# Nanobody mutations against an SCP2 domain-containing protein

A leucine in a glycine-flanked loop is the landmark of this site on an SCP2 domain-containing protein from Pseudomonadota. The starting nanobody meets it with both its framework and its third binding loop, CDR3. All structures and outcomes here are computed rather than measured, and real binding may differ.

Target sequence: MSLHPELAEHIEQAFPGRLAAPPQVAQDALTLILDNGVMLTVHYAAEDAYSLRWRTGLGPDAAEMGIDTAPTHPELATAPNHLHLDDGRVVPDPVTRVGANAAANLAALVEALLHDPLMKDKTA

Starting nanobody: EVQLVESGGGVVQPGGSLRLSCAASGFTLSSYTMYWYRQAAGIERELIASINRDGHTYYVDSVKGRFTISRDNSENTMYLQMNSLRAEDTGLYYCAKLNMEAVKNLVKDTDENFVWGQGTLVTVSS

Predicted structure:
């Protein structure tokens, strides 16, 4: 069963007044639109398998940032999970922990994005 | 038909004030999150402020404390009061509303996830 409906309900309850629209669950994804212009797309298959992508810019060429669990960067301290920055660098994930509760991970990310959408403080 | 019409732009000296208006038609403005974006020459539009359906407001750091977003439900109009204007505030100012059909269809071009007004020009110069 998909985790996305339960995650949508949790986020809506945890962040009253900070979502620009109700969470959207469609096409096996969860879309969250934050009041600061962040559009976050959530694919959460399991506690150790997720892809969390977001944009703050406009247009088809706007850079995308994201956290995912693909085992493509085994050298990073947080492997398998890692953060893709807007400039193309891949760094250790400062937000989520593989195996943690999905709602807790997603809430931590939403909290971080409401404060610092480009992750400048966490990756400085 | 959904339409957004901005007005109130003009030329002002640094330190001056302007109030922008965004008149909405075809929908009830207070039922949606509404946004102000600005676009300086050669730069993509950037979000500067928003007001949620429940009245919560957001401002980017560069305008916080100087700009105030508000709305008047009886006029179906959103406002941006801009005080202590600086040269870097020069640009086209747009109001925007989410296009929920595009959002629900996961349209990748985020610009298409909004309905835009035509823009109103603000020039801050001595």
């Amino acid at each position: 069963m998909s985790l996305h409906p339960e995650l949508a309900e949790h986020i809506e309850q945890a962040f009253p007044g900070r979502l620009a629209a109700p969470p959207q669950v469609a096409q096996d994804a969860l879309t969250l639109i934050l009041d600061n212009g962040v559009m976050l797309t959530v694919h959460y298959a399991a506690e150790d398998a997720y892809s969390l992508r977001w944009r703050t810019g406009l247009g088809p060429d706007a850079a995308e940032m994201g956290i995912d669990t693909a085992p493509t960067h085994p050298e990073l301290a947080t492997a398998p999970n890692h953060l893709h920055l807007d400039d193309g660098r891949v760094v250790p994930d400062p937000v989520t922990r593989v195996g943690a509760n999905a709602a807790a991970n997603l809430a931590a990310l939403v909290e971080a994005l409401l404060h610092d959408p480009l992750m400048k403080d966490k990756t400085a | 038909e959904v339409q957004l019409v901005e007005s109130g732009g003009g030329v002002v000296q640094p330190g001056g004030s302007l109030r922008l208006s965004c008149a909405a038609s075809g929908f009830t403005l207070s039922s949606y999150t509404m946004y102000w974006y600005r676009q300086a020459a050669g730069i993509e539009r950037e979000l500067i402020a928003s007001i949620n359906r429940d009245g919560h407001t957001y401002y980017v750091d560069s305008v916080k404390g100087r700009f105030t977003i508000s709305r008047d439900n009886s006029e179906n109009t959103m406002y941006l009061q801009m005080n202590s204007l600086r040269a870097e505030d020069t640009g086209l100012y747009y109001c925007a509303k989410l296009n929920m059909e595009a959002v629900k269809n996961l349209v990748k071009d985020t610009d298409e996830n909004f309905v835009w007004g035509q823009g109103t020009l603000v020039t801050v110069s001595s």

Numbering is sequential along each chain, not an antibody scheme, and residues belong to the nanobody unless marked as the target's.

Initially, Tyr37, Arg45, Thr110, Phe114 and Trp116 surround that leucine, target Leu58. Leu98 and Val103 cover target Ile33 on a strand. Thr33, Ser50 and Asn52 hydrogen-bond to the backbone of target Ala20, Asp35 and Gly17, respectively.

## Arg53 to Trp, Asp54 to Ala, Lys104 to Arg

Predicted binding is far weaker than for the starting design. In CDR2, Arg53 and Asp54 originally graze the target's Gly17 to Pro22 stretch, while Lys104 in CDR3 meets target Gln24. The mutant cannot be placed reliably, and these mostly light contacts do not explain why.

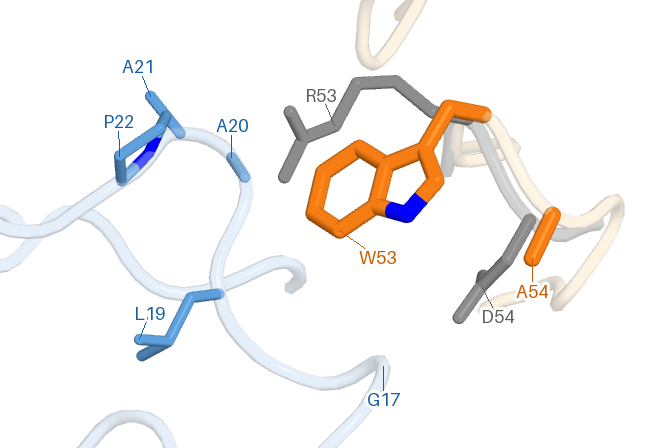
Arg53 to Trp and Asp54 to Ala, overlaid on the earlier pose near target Gly17 and Leu19 to Pro22, with old side chains gray, new ones orange and target residues blue. These views use one predicted model apiece and draw its polar contacts as dashes; the text counts only contacts that most of the models share.

## Asn105 to Asp, Asp109 to Glu, Asn113 to Gly

The calculation strongly disfavors this CDR3 mutant. Beforehand, Asn105 skims target Gln27, Asp109 rests against target Gly59 and Pro60, and Asn113 meets target Met39. No dependable arrangement emerges afterward, possibly because glycine loosens the loop.

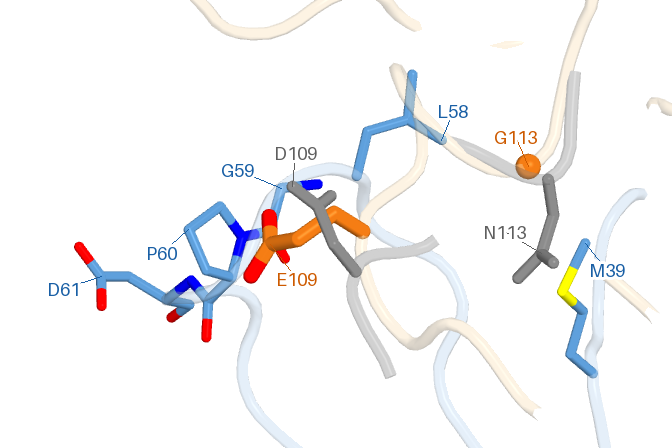
Asp109 to Glu and Asn113 to Gly, overlaid on the earlier pose near target Met39 and Leu58 to Asp61.

## Arg53 to Gly, Val103 to Ser, Leu106 to Ser

This mutant ranks far lower, and its position on the target is uncertain. Val103 normally covers target Ile33, and Leu106 meets target Gln27. Small polar serines probably replace that packing poorly, although losing Arg53 may also matter.

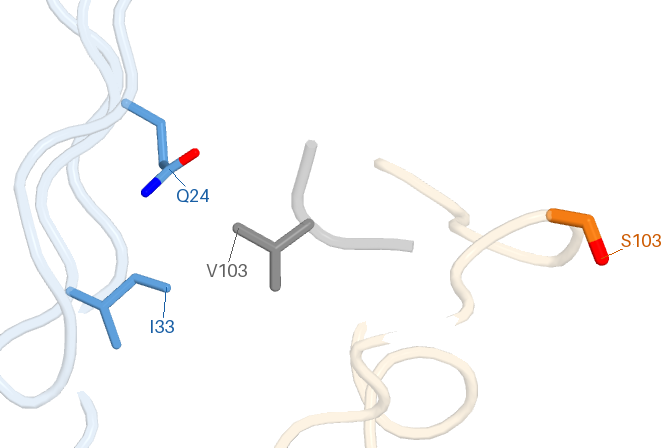
Val103 to Ser, overlaid on the earlier pose near target Gln24 and Ile33.

## Tyr32 to Gly, Arg53 to Ser, His56 to Arg

Predicted affinity is much lower, with no trustworthy binding mode. His56 originally lies against target Gly17, Arg53 is peripheral, and Tyr32 in CDR1 has no persistent contact. A long arginine may fit poorly at 56, or the mutations may disturb loop shape.

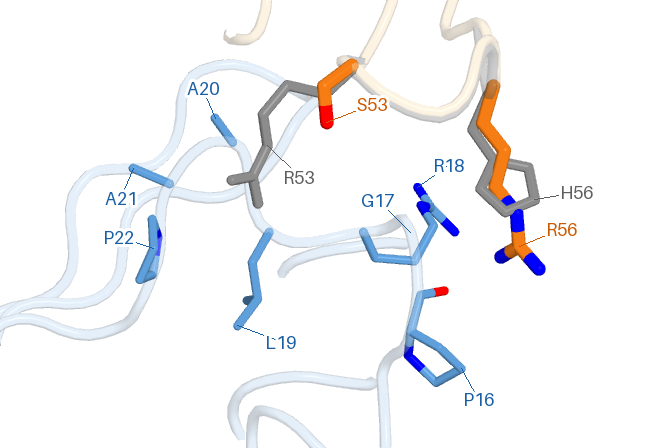
His56 to Arg and Arg53 to Ser, overlaid on the earlier pose along target Pro16 to Pro22.

## Asp109 to Tyr, Thr110 to Leu, Phe114 to Val

The modelled interface deteriorates. Position 110 trades hydrogen bonds to the backbone of target Gly57 and Gly59 for packing against target Met39 and Arg55. Tyr109 loses hold of the target loop, and Val114 keeps target Leu58 but not Met39. Tyr37 gains a bond to the backbone of target Leu58, apparently too little compensation.

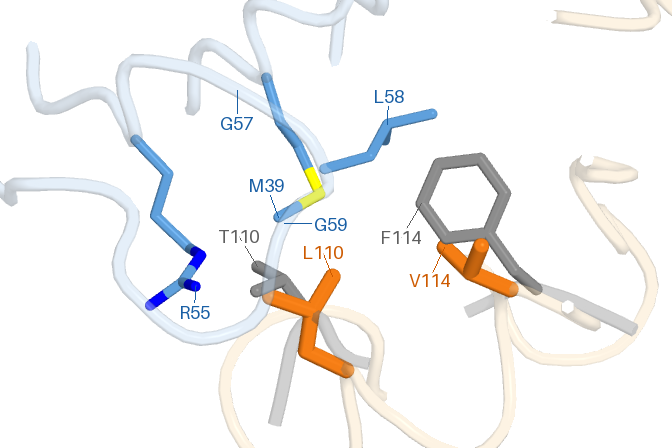
Thr110 to Leu and Phe114 to Val beside target Met39, Arg55 and Gly57 to Gly59.

## Met100 to Asn, Phe114 to Leu

Predicted binding is essentially unchanged, so the starting design stays. Met100 lies against target Ala21 and Gln24, whereas Asn100 only brushes the alanine. Leu114 keeps target Leu58 and loses target Met39. The nanobody shifts, with Tyr35 replacing Tyr37 and Arg45 against target Leu58. Neither original side chain appears essential.

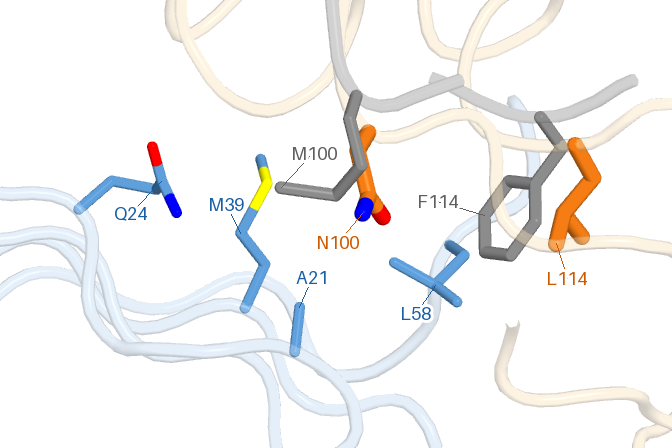
Phe114 to Leu and Met100 to Asn with target Ala21, Gln24, Met39 and Leu58.

## Arg53 to Phe, His56 to Thr, Thr110 to Ser

This combination is heavily disfavored, and no clear complex is predicted. Serine keeps the hydroxyl of Thr110 but lacks its methyl group, which may help it sit against target Leu58. The CDR2 mutations, near target Gly17 and Ala20, could equally be responsible.

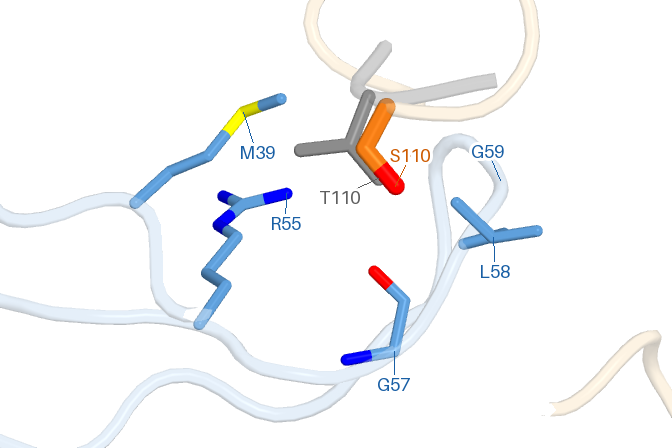
Thr110 to Ser, overlaid on the earlier pose near target Gly57, Leu58 and Gly59.

## Asn52 to Tyr, His56 to Thr, Thr110 to Ile

Predicted affinity falls sharply. Both Asn52 and Thr110 originally hydrogen-bond to target backbone; tyrosine is much larger than asparagine, and isoleucine has no hydroxyl. Lost bonds are a plausible cause, but the mutant's placement is too uncertain to confirm it.

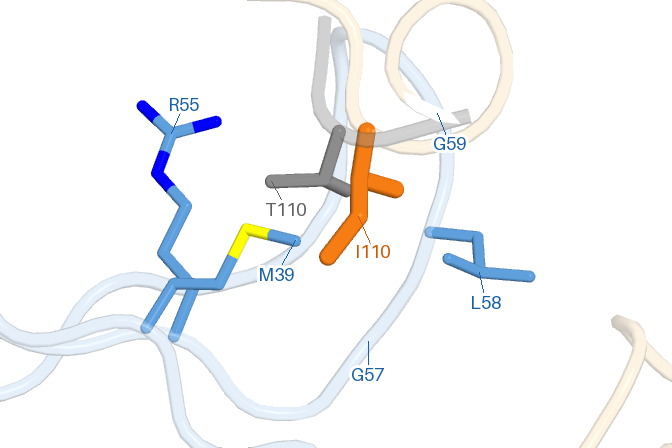
Thr110 to Ile, overlaid on the earlier pose near target Met39 and Gly57 to Gly59.

## Tyr58 to His, Leu98 to Trp, Met100 to Asn

The mutant ranks far below the starting design and finds no convincing fit. Tyr58 originally covers target Asp35 and Asn36, and Leu98 sits against target Ala20 and Ile33, where tryptophan may be too bulky. Asn100, tolerated earlier, is a less likely cause.

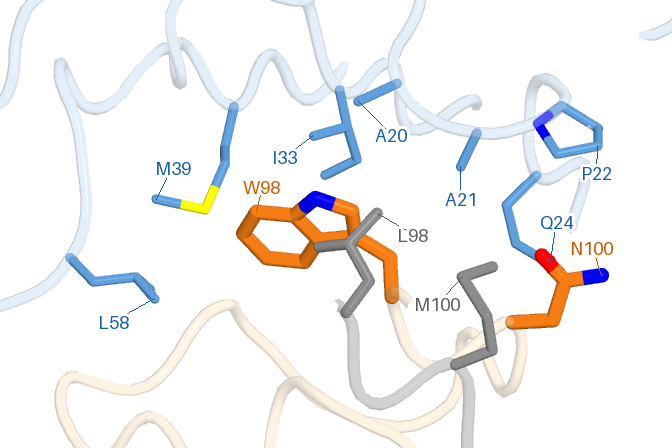
Leu98 to Trp and Met100 to Asn near target Ala20, Ala21, Gln24 and Ile33.

## Ser50 to Arg, Asn52 to Asp, Leu98 to Val

Binding is predicted to be much weaker, with the geometry unresolved. Charged residues replace the small neutral partners of the target backbone at Asp35 and Gly17, which may break those bonds. Valine may also fall short of target Ala20 and Ile33.

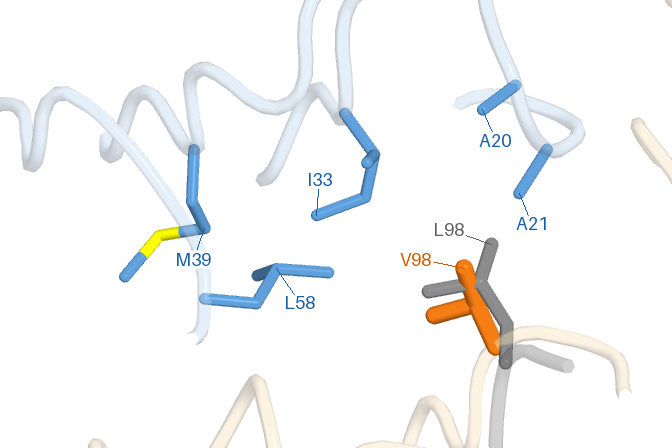
Leu98 to Val near target Ala20, Ile33 and Leu58.

## Tyr32 to Asp, Val107 to Phe, Phe114 to Leu

The calculation favors this mutant, which becomes the best design so far. Positions 32 and 107 have no stable target contact before or after. Leu114 again gives up target Met39 and keeps target Leu58, which gains Tyr35 and Leu98 as neighbors while losing Tyr37 and Arg45. This repacking may help, but a similar one was neutral earlier, so the contacts do not fully explain the gain.

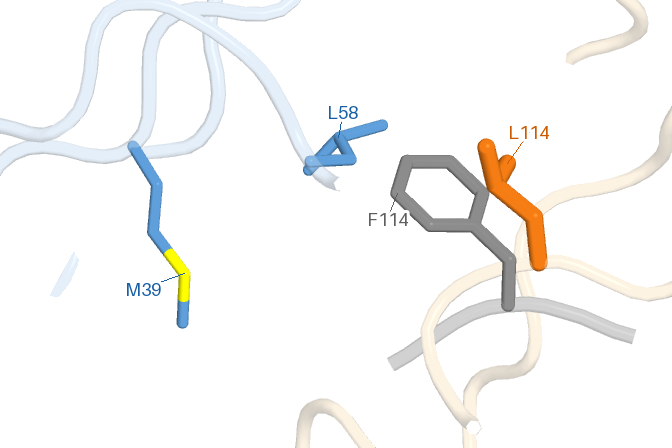
Phe114 to Leu beside target Met39 and Leu58.

## Thr57 to Ile, Leu98 to Ile, Asp111 to Arg

Predicted affinity is lower than for the best design so far. Ile98 retains target Ile33 and Leu58 but loses target Ala20, suggesting that side-chain branching matters here. Position 57 loses a faint contact with target Asp35, while 111 meets target Pro60 with either charge.

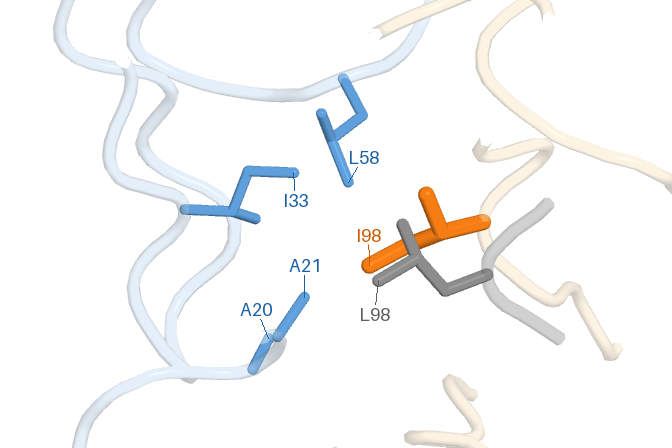
Leu98 to Ile among target Ala20, Ala21, Ile33 and Leu58.

## Thr57 to Ile, Asn113 to Leu

The ranking hardly moves, and neither mutation is kept. Position 113 exchanges a hydrogen bond to the backbone of target Leu58 for added packing against target Met39, perhaps an even trade. Ile57 again leaves target Asp35, which suggests it is not the main cause of the preceding decline.

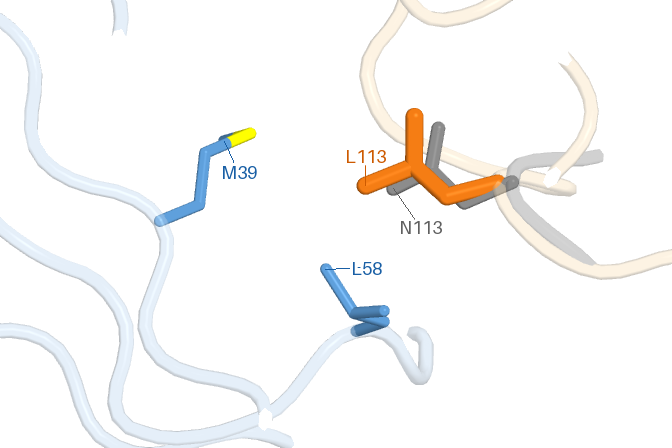
Asn113 to Leu beside target Met39 and Leu58.

## Met100 to Asn, Lys104 to Glu, Asn113 to Leu

The modelled interface improves, and all three mutations carry forward. Positions 100 and 104 let go of target Ala21 and Gln24, and Leu113, without the former backbone bond, only grazes target Met39 and Leu58. The nanobody shifts: Tyr37 now bonds to the backbone of target Leu58, and Thr33 reaches target Asp35 while losing its bond to target Ala20. The benefit may come from this reseating, since the new side chains contact so little.

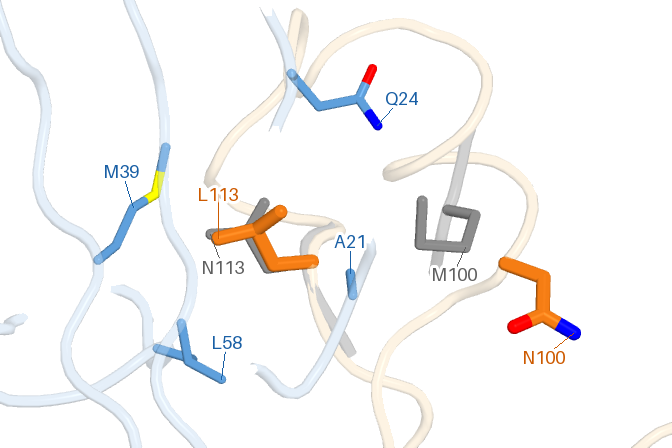
Asn113 to Leu and Met100 to Asn with target Ala21, Gln24, Met39 and Leu58.

## Thr33 to Gly, Arg53 to Ile, Tyr58 to Ser

Predicted binding weakens greatly, leaving no credible placement. In the best design so far, Thr33 touches target Ala20 and Asp35, and Tyr58 spans target Asn36 and Pro117. Shrinking both probably removes useful packing, whereas Arg53 only skims target Leu19.

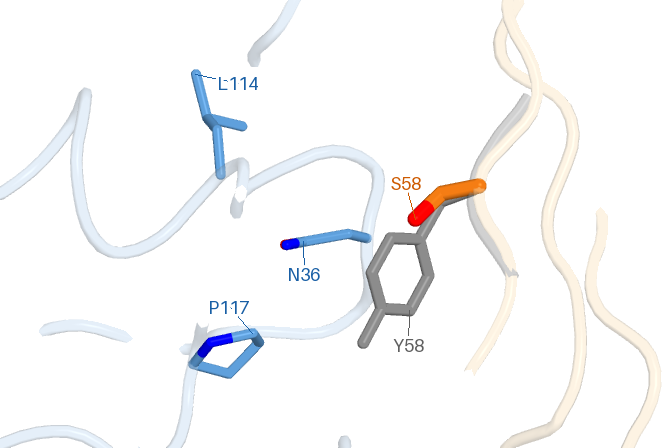
Tyr58 to Ser, overlaid on the earlier pose near target Asn36, Leu114 and Pro117.

## Tyr35 to Lys, Ser50 to Arg, Phe107 to Tyr

This mutant ranks much lower and cannot be positioned with confidence. Lysine replaces an aromatic neighbor of target Leu58, and Phe107, lightly touching target Thr31, gains a hydroxyl. Both mutants carrying Arg50 fare badly, suggesting crowding at target Asp35 despite the opposite charges, though neither isolates it.

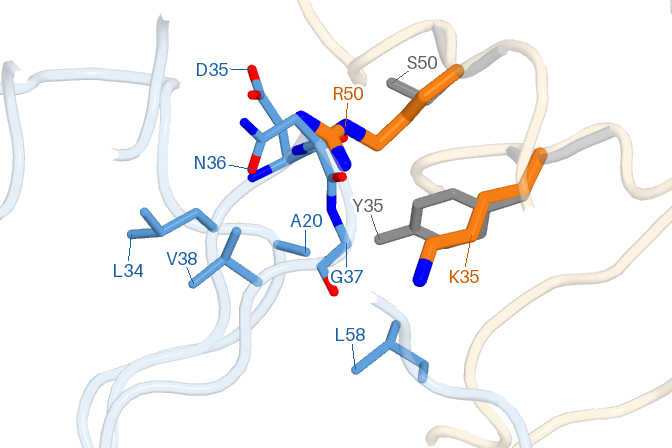
Tyr35 to Lys and Ser50 to Arg, overlaid on the earlier pose near target Asp35, Asn36 and Leu58.

## Leu29 to Phe, Lys108 to Glu

Predicted affinity is higher, and both mutations are kept. Neither position, in CDR1 and CDR3 respectively, contacts the target consistently before or after, so the effect is presumably indirect. Elsewhere, Phe107 gains target Val25, and Glu44 gains target Pro60 while its charge no longer sits close to that of target Asp61.

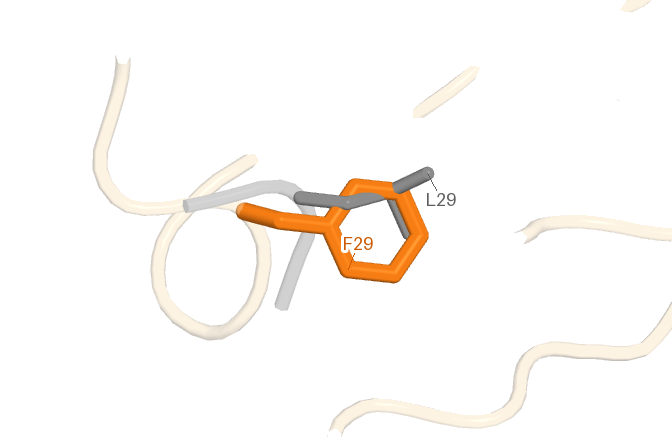
Leu29 to Phe, with no target residue near enough to draw.

## The resulting design

The best design overall ranks far above the start. It carries Leu29 to Phe, Tyr32 to Asp, Met100 to Asn, Lys104 to Glu, Val107 to Phe, Lys108 to Glu, Asn113 to Leu and Phe114 to Leu, and its interface is confidently predicted.

Final nanobody: EVQLVESGGGVVQPGGSLRLSCAASGFTFSSDTMYWYRQAAGIERELIASINRDGHTYYVDSVKGRFTISRDNSENTMYLQMNSLRAEDTGLYYCAKLNNEAVENLFEDTDELLVWGQGTLVTVSS

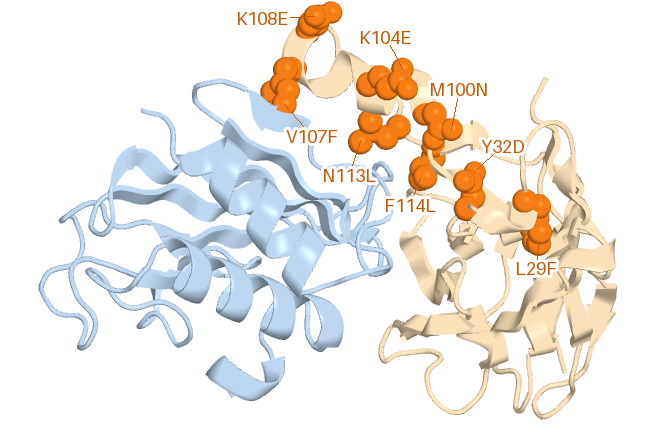
The final complex, with the target pale blue, the nanobody pale orange and mutated side chains as orange spheres.

## What this target wants from a binder

The predictions favor a hydrophobic surround for target Leu58, made by Tyr35, Leu98 and Leu114, with Tyr37 bonding to the backbone of target Leu58 and Gly59. Nonpolar CDR3 side chains cover the strands: Leu98 and Val103 at target Ile33, Leu106 at target Gln24 and Thr31, Phe107 at target Gln24 to Ala26 and Ala29, and Leu113 at target Met39.

Around target Asp35 and Gly17, they favor small, neutral hydrogen-bonding residues at 50 and 52, flanked by Thr33, His56 and an aromatic Tyr58. The nanobody's Asp61 adds a salt bridge to target Lys120.

Disfavored combinations include those that put charge at 35, 50 or 52, reshape Leu98, or strip packing from 33, 58, 103 or 106. Because every mutant combines mutations, these single-position preferences remain inferences.